Substitutions in a nanobody directed against FliT

The starting design was a 120-residue nanobody modelled against a largely helical surface of the flagellar protein FliT from Nitrosomonadales. The consequences of each substitution were judged from predicted structures, so neither poses nor outcomes were measured. Residues are numbered sequentially along each chain, without an antibody numbering scheme.

Target: MESQNLIQEYTALAALMSQMLGAAQQNDWDKVSALEVAYLAKMNQIKVQENTVKLGDALKSQKKVIIQQILADDHAIRSLIHPWMNKLSQLMQPHQSQAMQTKLNNAYRM

Starting nanobody: QVQLQESGGGLVQPGGSLRLSCTASESSSSIRLMGWYRQISGKERELVARIFKARGYTDYSDSVKGRFTITRDNTKNTVYLQMNSLKRGDTAVYYCNAIVRVRGELIAIWGQGTQVTVSS

Predicted structure:
């Protein structure tokens, strides 16, 4: 029962990361940030539970697969961030245009 | 409007460390990207490090990777640049910058700059 609850918590953690990826794909970076608050809170809950719960080999394997999915989604989100950092940094150039500023405003969902 | 205040520059020997700080006058919710650029005498202003609002994603120039670390205090609109293993080639004016959303528009702002001098 306690071991299955811990795996369910990891599954919920993966769902939060998947939702963050979906938001990042839509350029909704404020939603990414809000979901990350929930993600970190769940991570802290999991850390507390892990101090008191031991997983058998089958559940350790399930945990490993879930963590691998989380890491894959995290990597995908990070690959979307770098191009947006570059686009935002164009505002620091001396000859930015009104058209460029408008494109950046429209593309960065708030 | 939004203003940036830098501090922490100075004179240090090669191999030494400095910590720069930059505080924005406005709420952290409006800041989308913060970072540090530097201008080495006779050269164009260049990126040193930056930190993105989402995920706290950081990016560094190749010349400072492994030596400099950018961090953000989410509660104080402040970013820090920890500069370790300083070299004479790091001598420059260091500028804080930020991209902020004000009244639905993204604007870039710059600090006044702080001098870092690495000399024996």
């Amino acid at each position: 029962m306690e071991s299955q609850n811990l795996i369910q918590e990891y599954t919920a953690l993966a769902a939060l990361m998947s939702q963050m990826l979906g938001a990042a794909q839509q350029n909704d970076w404020d939603k990414v940030s809000a979901l990350e608050v929930a993600y970190l809170a769940k991570m802290n809950q999991i850390k507390v539970q892990e101090n008191t719960v031991k997983l058998g080999d089958a559940l350790k394997s399930q945990k490993k697969v879930i963590i691998q999915q989380i890491l894959a989604d995290d990597h995908a989100i990070r690959s979307l961030i770098h191009p947006w950092m570059n686009k935002l940094s164009q505002l620091m150039q001396p000859h930015q245009s009104q058209a460029m500023q408008t494109k950046l405003n429209n593309a960065y969902r708030m | 409007q939004v203003q940036l205040q830098e501090s922490g520059g100075g004179l240090v020997q090669p191999g030494g460390s400095l910590r720069l700080s930059c505080t924005a006058s406005e709420s952290s919710s409006s800041i989308r990207l913060m970072g540090w650029y530097r201008q080495i005498s006779g050269k164009e202003r260049e990126l040193v490090a930056r930190i993105f609002k989402a995920r706290g994603y950081t990016d560094y120039s190749d010349s400072v990777k492994g030596r400099f670390t950018i961090t953000r205090d989410n509660t104080k609109n402040t970013v820090y640049l920890q500069m370790n293993s300083l070299k004479r080639g790091d001598t420059a004016v260091y500028y804080c910058n930020a991209i902020v959303r004000v009244r639905g528009e993204l604007i870039a702002i710059w600090g006044q700059g702080t001098q870092v001098t690495v000399s024996s």

At the outset, Phe52 of CDR2 lay against target Trp29, Ile81, Met85 and Leu88, while nearby Arg55 formed salt bridges with target Glu36 and Asp74. In CDR3, Ile99 covered target Leu88, Leu91 and Met92, and Leu106 reached target Leu104, Asn105 and Tyr108. Framework Tyr37 and Trp110 also met target Met92. A script chose the substitutions, and each round was compared with the parent sequence, the best design up to that point.

Round 1. F52W+G104D raised computed binding and became the parent sequence. In a shifted pose, the larger CDR2 ring kept target Ile81 and Met85 and exchanged Trp29 and Leu88 for Trp84 and Met110. In CDR3, where glycine had only grazed the target, Asp104 made a backbone hydrogen bond to target Asn106. An indole plausibly suits this broad nonpolar patch, but the two substitutions could not be credited separately.

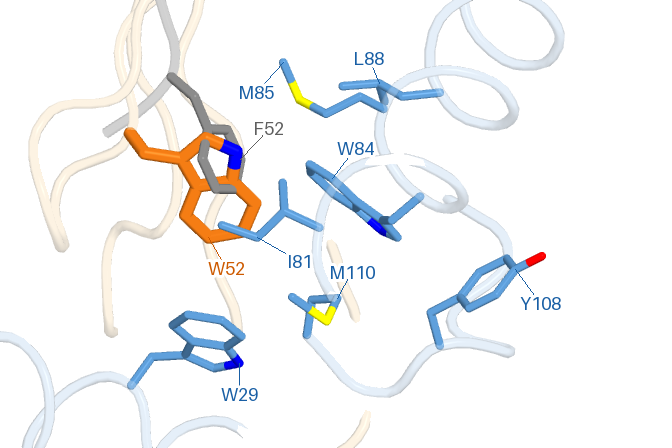
F52W is shown with the old side chain in gray, the new one in orange and target residues, including Ile81, Trp84 and Met85, in blue. Dashes in these pictures mark polar contacts in a single prediction; some don't hold up in repeat predictions, and the text doesn't count them.

Round 2. R101M+L106G, both in CDR3, underperformed in silico and was dropped. Replacing Arg101 removed a positive charge near target Arg109, though the methionine hardly reached the target. Glycine gave up the contacts of Leu106 with target Trp84 and Leu104, a loss that may have outweighed any relief of repulsion.

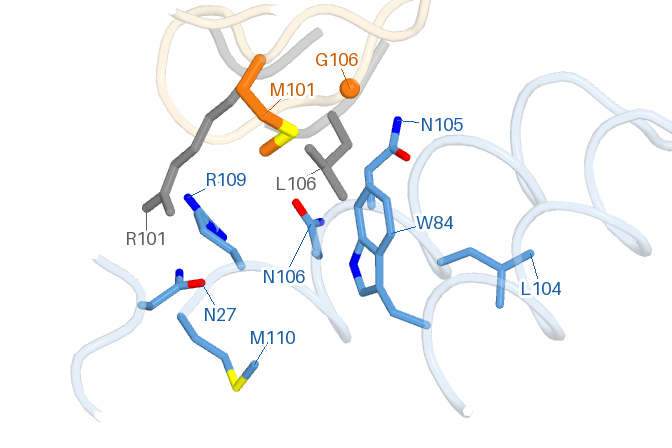
L106G and R101M are shown near target Trp84, Leu104 and Arg109.

Round 3. With R32H+L106M, computed binding fell sharply, and the parent sequence stayed. In CDR1, His32 still touched target Trp29 but lacked the arginine's salt bridge to Asp30 and its contacts with Met110. Binder Met106 kept target Trp84 and lost Leu104, and the pose moved. The shorter, mostly uncharged histidine was probably a poor partner for a carboxylate.

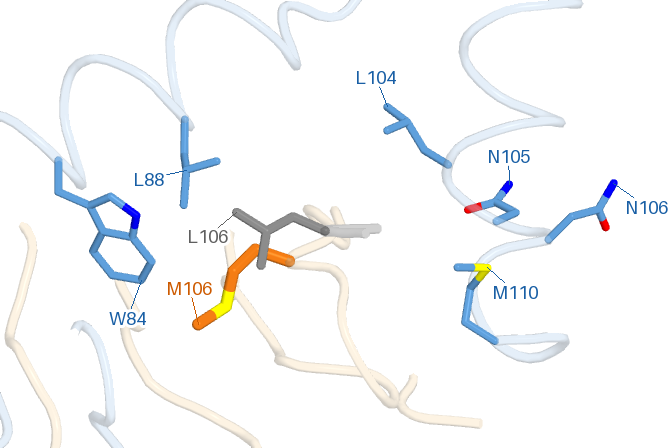
L106M is shown near target Trp84, Leu88 and Leu104.

Round 4. R50W+L106M underperformed in silico and was set aside. Trp50 in CDR2 added target Ile81 to the arginine's contact with Met85, but the pose shifted and binder Met106 found no lasting partner. A flexible methionine may anchor CDR3 less well than branched leucine, although it was never tested alone.

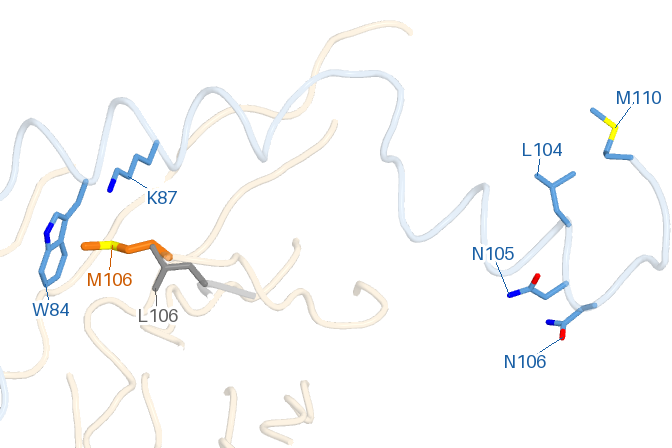
L106M is shown among target Trp84, Lys87 and Leu104.

Round 5. K53R+R55F+Y57V+E105Q outperformed the parent sequence in silico and replaced it. In CDR2, Phe55 surrendered the salt bridges to target Glu36 and Asp74 but, in a shifted pose, spread over Met17, Met20, Ile77, Arg78 and Ile81, among others. This site evidently offered nonpolar surface beside its acids. Val57 lost the tyrosine's hydrogen bonds to target Asp74 and lay against Arg78, Ile81, His82 and Met85. Binder residue 53 remained peripheral, and Gln105 in CDR3 gave up a salt bridge to target Lys103. No single substitution could claim the gain.

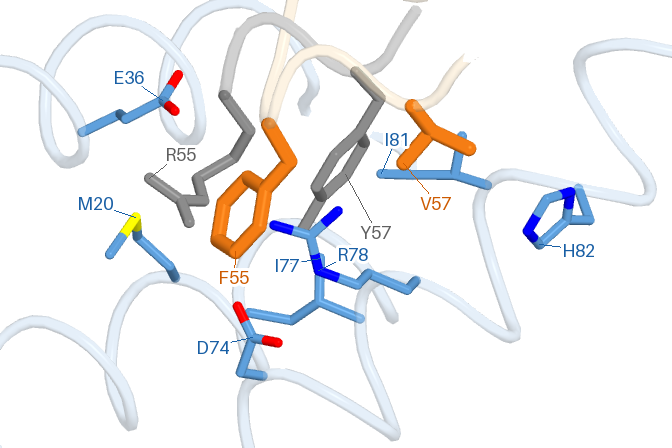
R55F and Y57V are shown with target Met20, Glu36, Asp74, Ile77 and Ile81.

Round 6. R32Q+F55A+V57N+D104Y sent computed binding far down and was discarded. No reliable pose emerged, so the new contacts were unknown. The parent sequence had used Arg32 to pair with target Asp30, Phe55 and Val57 to cover the Ile81 region, and Asp104 to contact target Arg109. Disturbing all three loops at once may have removed too much.

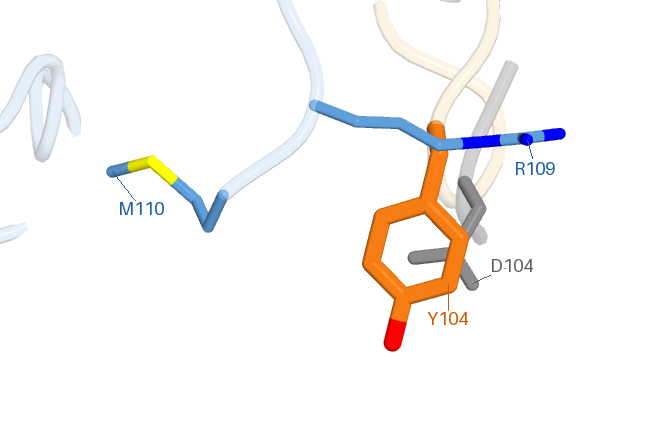
D104Y is shown near target Arg109 and Met110, with the variant laid onto the parent's pose.

Round 7. L33F+R50Y+W52V+D104Y underperformed severely in silico and was not kept. Again the model could not place the binder with confidence. Binder Leu33 in CDR1, Arg50 and Trp52 had all converged on target Met85, and Arg50 had hydrogen-bonded to target Asn86 and Ser89. Adding two rings while removing the indole would be expected to reshape that cluster.

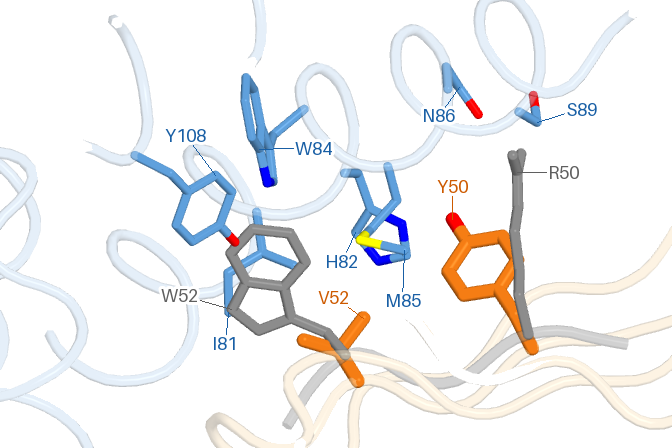
W52V and R50Y are shown with target Ile81, Trp84, Met85 and Ser89.

Round 8. Computed binding dropped steeply with D104N+L106K, leaving the parent sequence unchanged. Binder Asn104 lost the aspartate's contacts with target Arg109. Lys106 kept a backbone hydrogen bond to target Asn105 but moved from Tyr108 to Leu88, and binder Arg32 lost target Trp29 and Tyr108. A charged amine in such nonpolar surroundings was one likely cost.

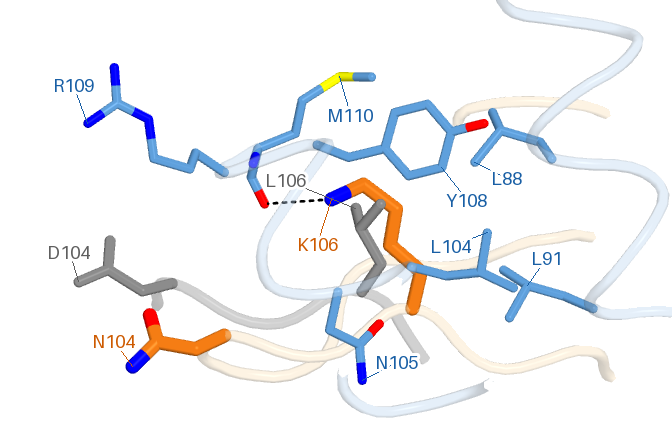
L106K and D104N are shown with target Leu88, Asn105, Tyr108 and Arg109.

Round 9. F55V+I109F left computed binding about level and was not adopted. Val55 retained target Arg78, Ile81 and the backbone hydrogen bond to Glu36, while losing several contacts, including both methionines. Binder residue 109, in CDR3, had no persistent contact in either form. The full reach of the phenyl ring therefore seemed dispensable.

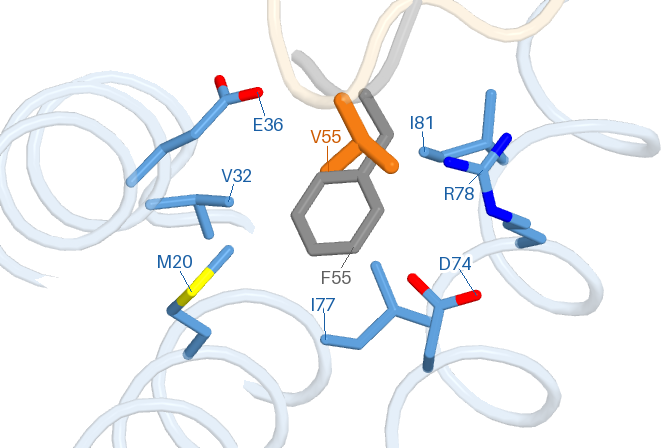
F55V is shown with target Met20, Glu36, Arg78 and Ile81.

Round 10. W52V+F55H lowered computed binding, and the parent sequence stood. Val52 held target Trp84 and Met85 but no longer reached Trp29, Ile81 or Leu88. His55 hydrogen-bonded to target Asp74 and kept Ile77, Arg78 and Ile81. Since position 55 had just tolerated a smaller residue, loss of the indole was the likelier cause, though histidine's polarity could have contributed.

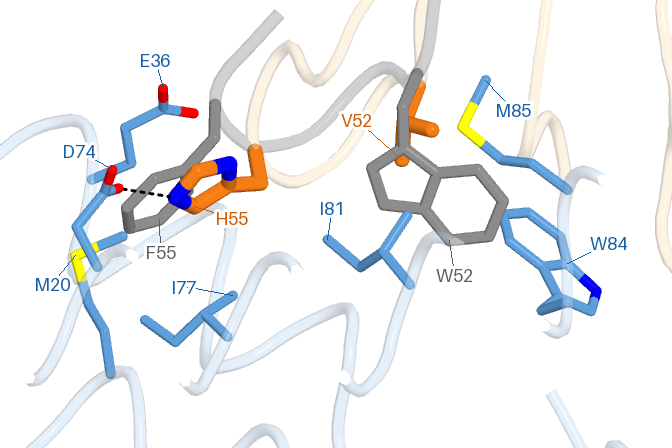
F55H and W52V are shown with target Asp74, Ile81, Trp84 and Met85.

Round 11. V57I+D104G fell far below the parent sequence in computed binding and was dropped. Ile57 kept the valine's contacts except target His82, Gly104 lost target Arg109, and binder Arg32 left target Trp29. Glycine may have loosened CDR3, but these modest changes did not explain so large a decline.

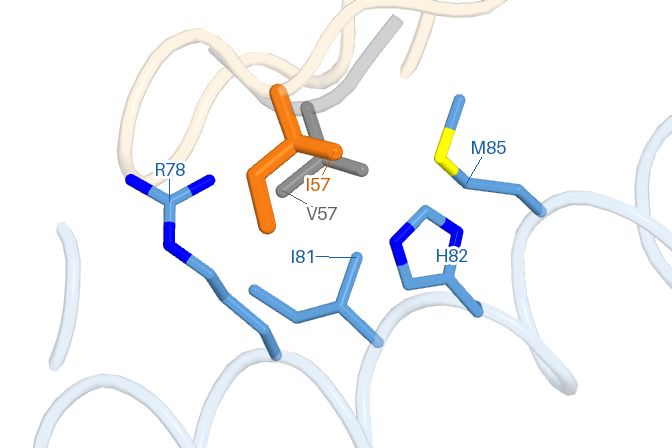
V57I is shown with target Arg78, Ile81, His82 and Met85.

Round 12. With R50K+R101Y, computed binding went up, and the variant became the parent sequence. Lys50 preserved the contact with target Met85 and the hydrogen bond to Ser89, losing that to Asn86. Tyr101 traded a salt bridge with target Asp30 for packing against Tyr108. Binder Ala54 also gained target Trp29 and Val32, and Leu106 gained Leu88. The aromatic pairing and added nonpolar contact plausibly helped, but neither substitution was isolated.

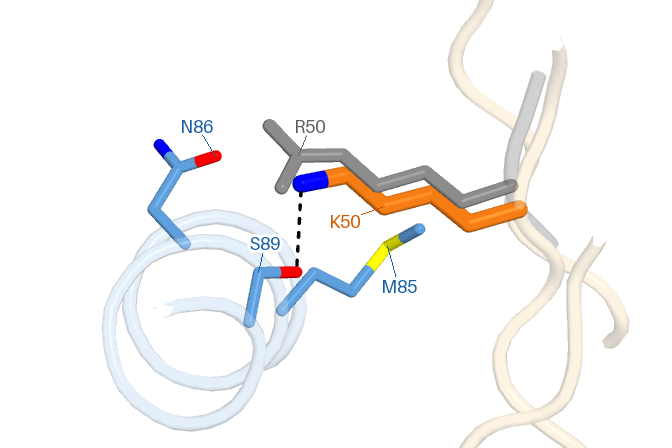
R50K is shown with target Met85, Asn86 and Ser89.

Round 13. S29H+W52L underperformed by a wide margin in silico and was discarded. Binder residue 29, in CDR1, went from a glancing contact to no stable one. Leu52 kept target Ile81, Trp84 and Met85 but lost Trp29 and Leu88, and binder Arg32 and Ala54 also parted from Trp29. Like valine, leucine appeared too small to span this patch.

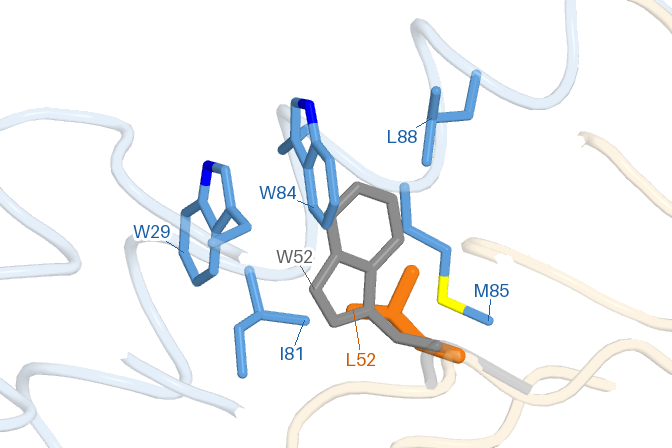
W52L is shown with target Trp29, Ile81, Trp84, Met85 and Leu88.

Round 14. V57Y+I99V made no clear difference to computed binding, so the parent sequence remained. Tyr57 kept the valine's partners and added a hydrogen bond to target His82. The shorter Val99 lost target Met92, while binder Leu33 and Ala108 picked up Leu88 and Leu91, respectively. Either both substitutions were tolerated or their effects cancelled.

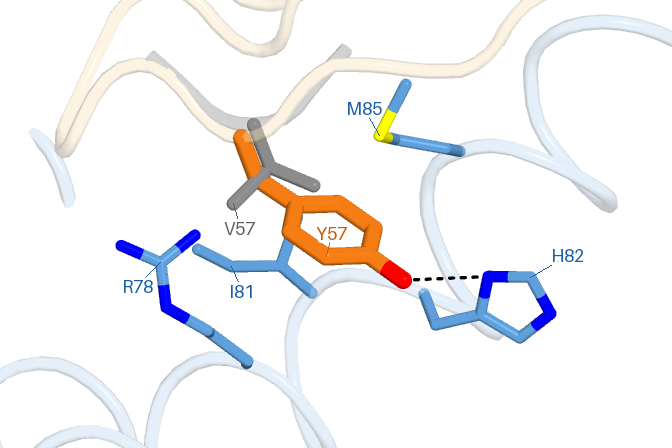
V57Y is shown with target Arg78, Ile81, His82 and Met85.

Round 15. R32Q+R53N+I99V+D104G roughly matched the parent sequence in silico and was not carried forward. Gln32 replaced the salt bridge to target Asp30 with a hydrogen bond and kept Tyr108. Asn53 stayed peripheral, Val99 lost target Leu91, and Gly104 again lost target Arg109. In this background neither Arg32 nor Asp104 was essential, which cautioned against blaming glycine alone for round 11.

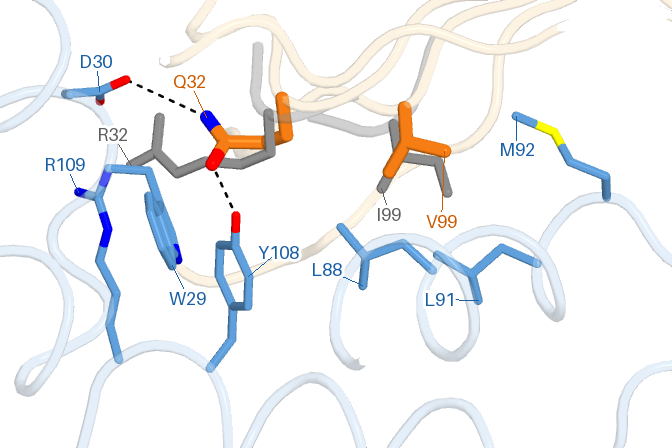
R32Q and I99V are shown with target Asp30, Leu88, Met92 and Tyr108.

Round 16. Computed binding was essentially unchanged by F55L+D104E, and the parent sequence was retained. Leu55 covered less than phenylalanine but held target Ile77, Ile81 and the backbone hydrogen bond to Glu36. The longer Glu104 added a salt bridge to target Arg109, which brought no net gain, perhaps because it offset the lost packing.

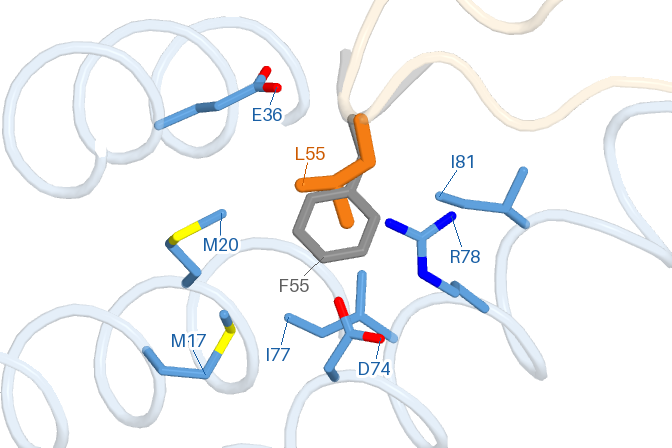
F55L is shown with target Met17, Met20, Glu36, Ile77 and Ile81.

Round 17. I51K+T58D+I99L+L106F brought computed binding down heavily and was rejected. No dependable pose was found. Two charges had entered marginal CDR2 positions near target Met85, while the CDR3 residues covering target Leu88, Met92 and Tyr108 had changed shape. Either disturbance could have been responsible.

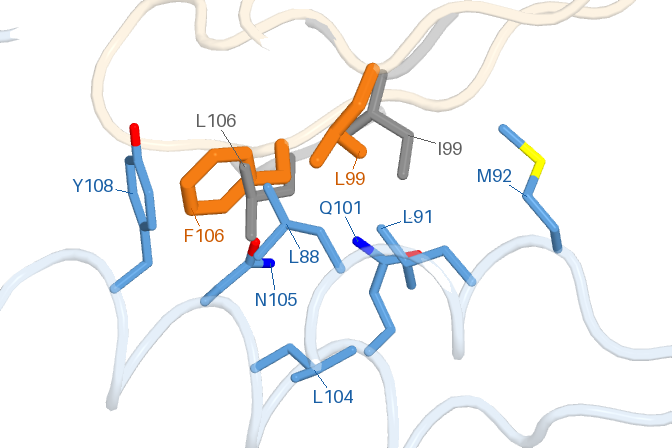
L106F and I99L are shown near target Leu88, Met92 and Tyr108, with the variant laid onto the parent's pose.

The best design was that of round 12, carrying R50K+F52W+K53R+R55F+Y57V+R101Y+G104D+E105Q. It far outperformed the starting design in silico, and its interface was predicted with confidence.

Final nanobody: QVQLQESGGGLVQPGGSLRLSCTASESSSSIRLMGWYRQISGKERELVAKIWRAFGVTDYSDSVKGRFTITRDNTKNTVYLQMNSLKRGDTAVYYCNAIVYVRDQLIAIWGQGTQVTVSS

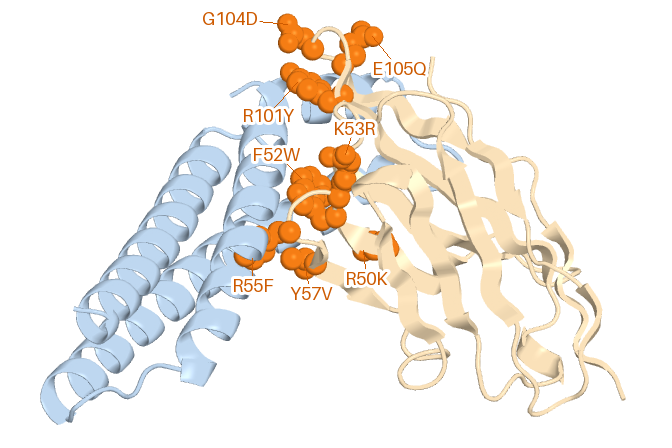
The final complex is shown with the target in pale blue, the binder in pale orange and the side chains that differ from the start as orange spheres.

The predictions favored broad nonpolar coverage of target Trp29, Ile81, Trp84, Met85, Leu88 and Met92, with polar contacts around it. Tryptophan at binder position 52 and leucine at 106 were the clearest preferences: every variant replacing either one underperformed in silico, although always alongside other substitutions. Position 55 accepted phenylalanine, leucine or valine against the target's Ile81 region, position 57 valine or tyrosine, and position 99 isoleucine or valine over target Leu88.

Around this core, the favored design placed binder Tyr101 against target Tyr108 and Lys50 toward target Ser89. Binder position 32 took arginine or glutamine, both able to engage target Asp30 and Tyr108, and an acid at 104 suited target Arg109 without always being needed. The predictions argued against shrinking binder residue 52, introducing charge or a different shape at 106, and crowding target Met85 with new rings at binder positions 33 and 50.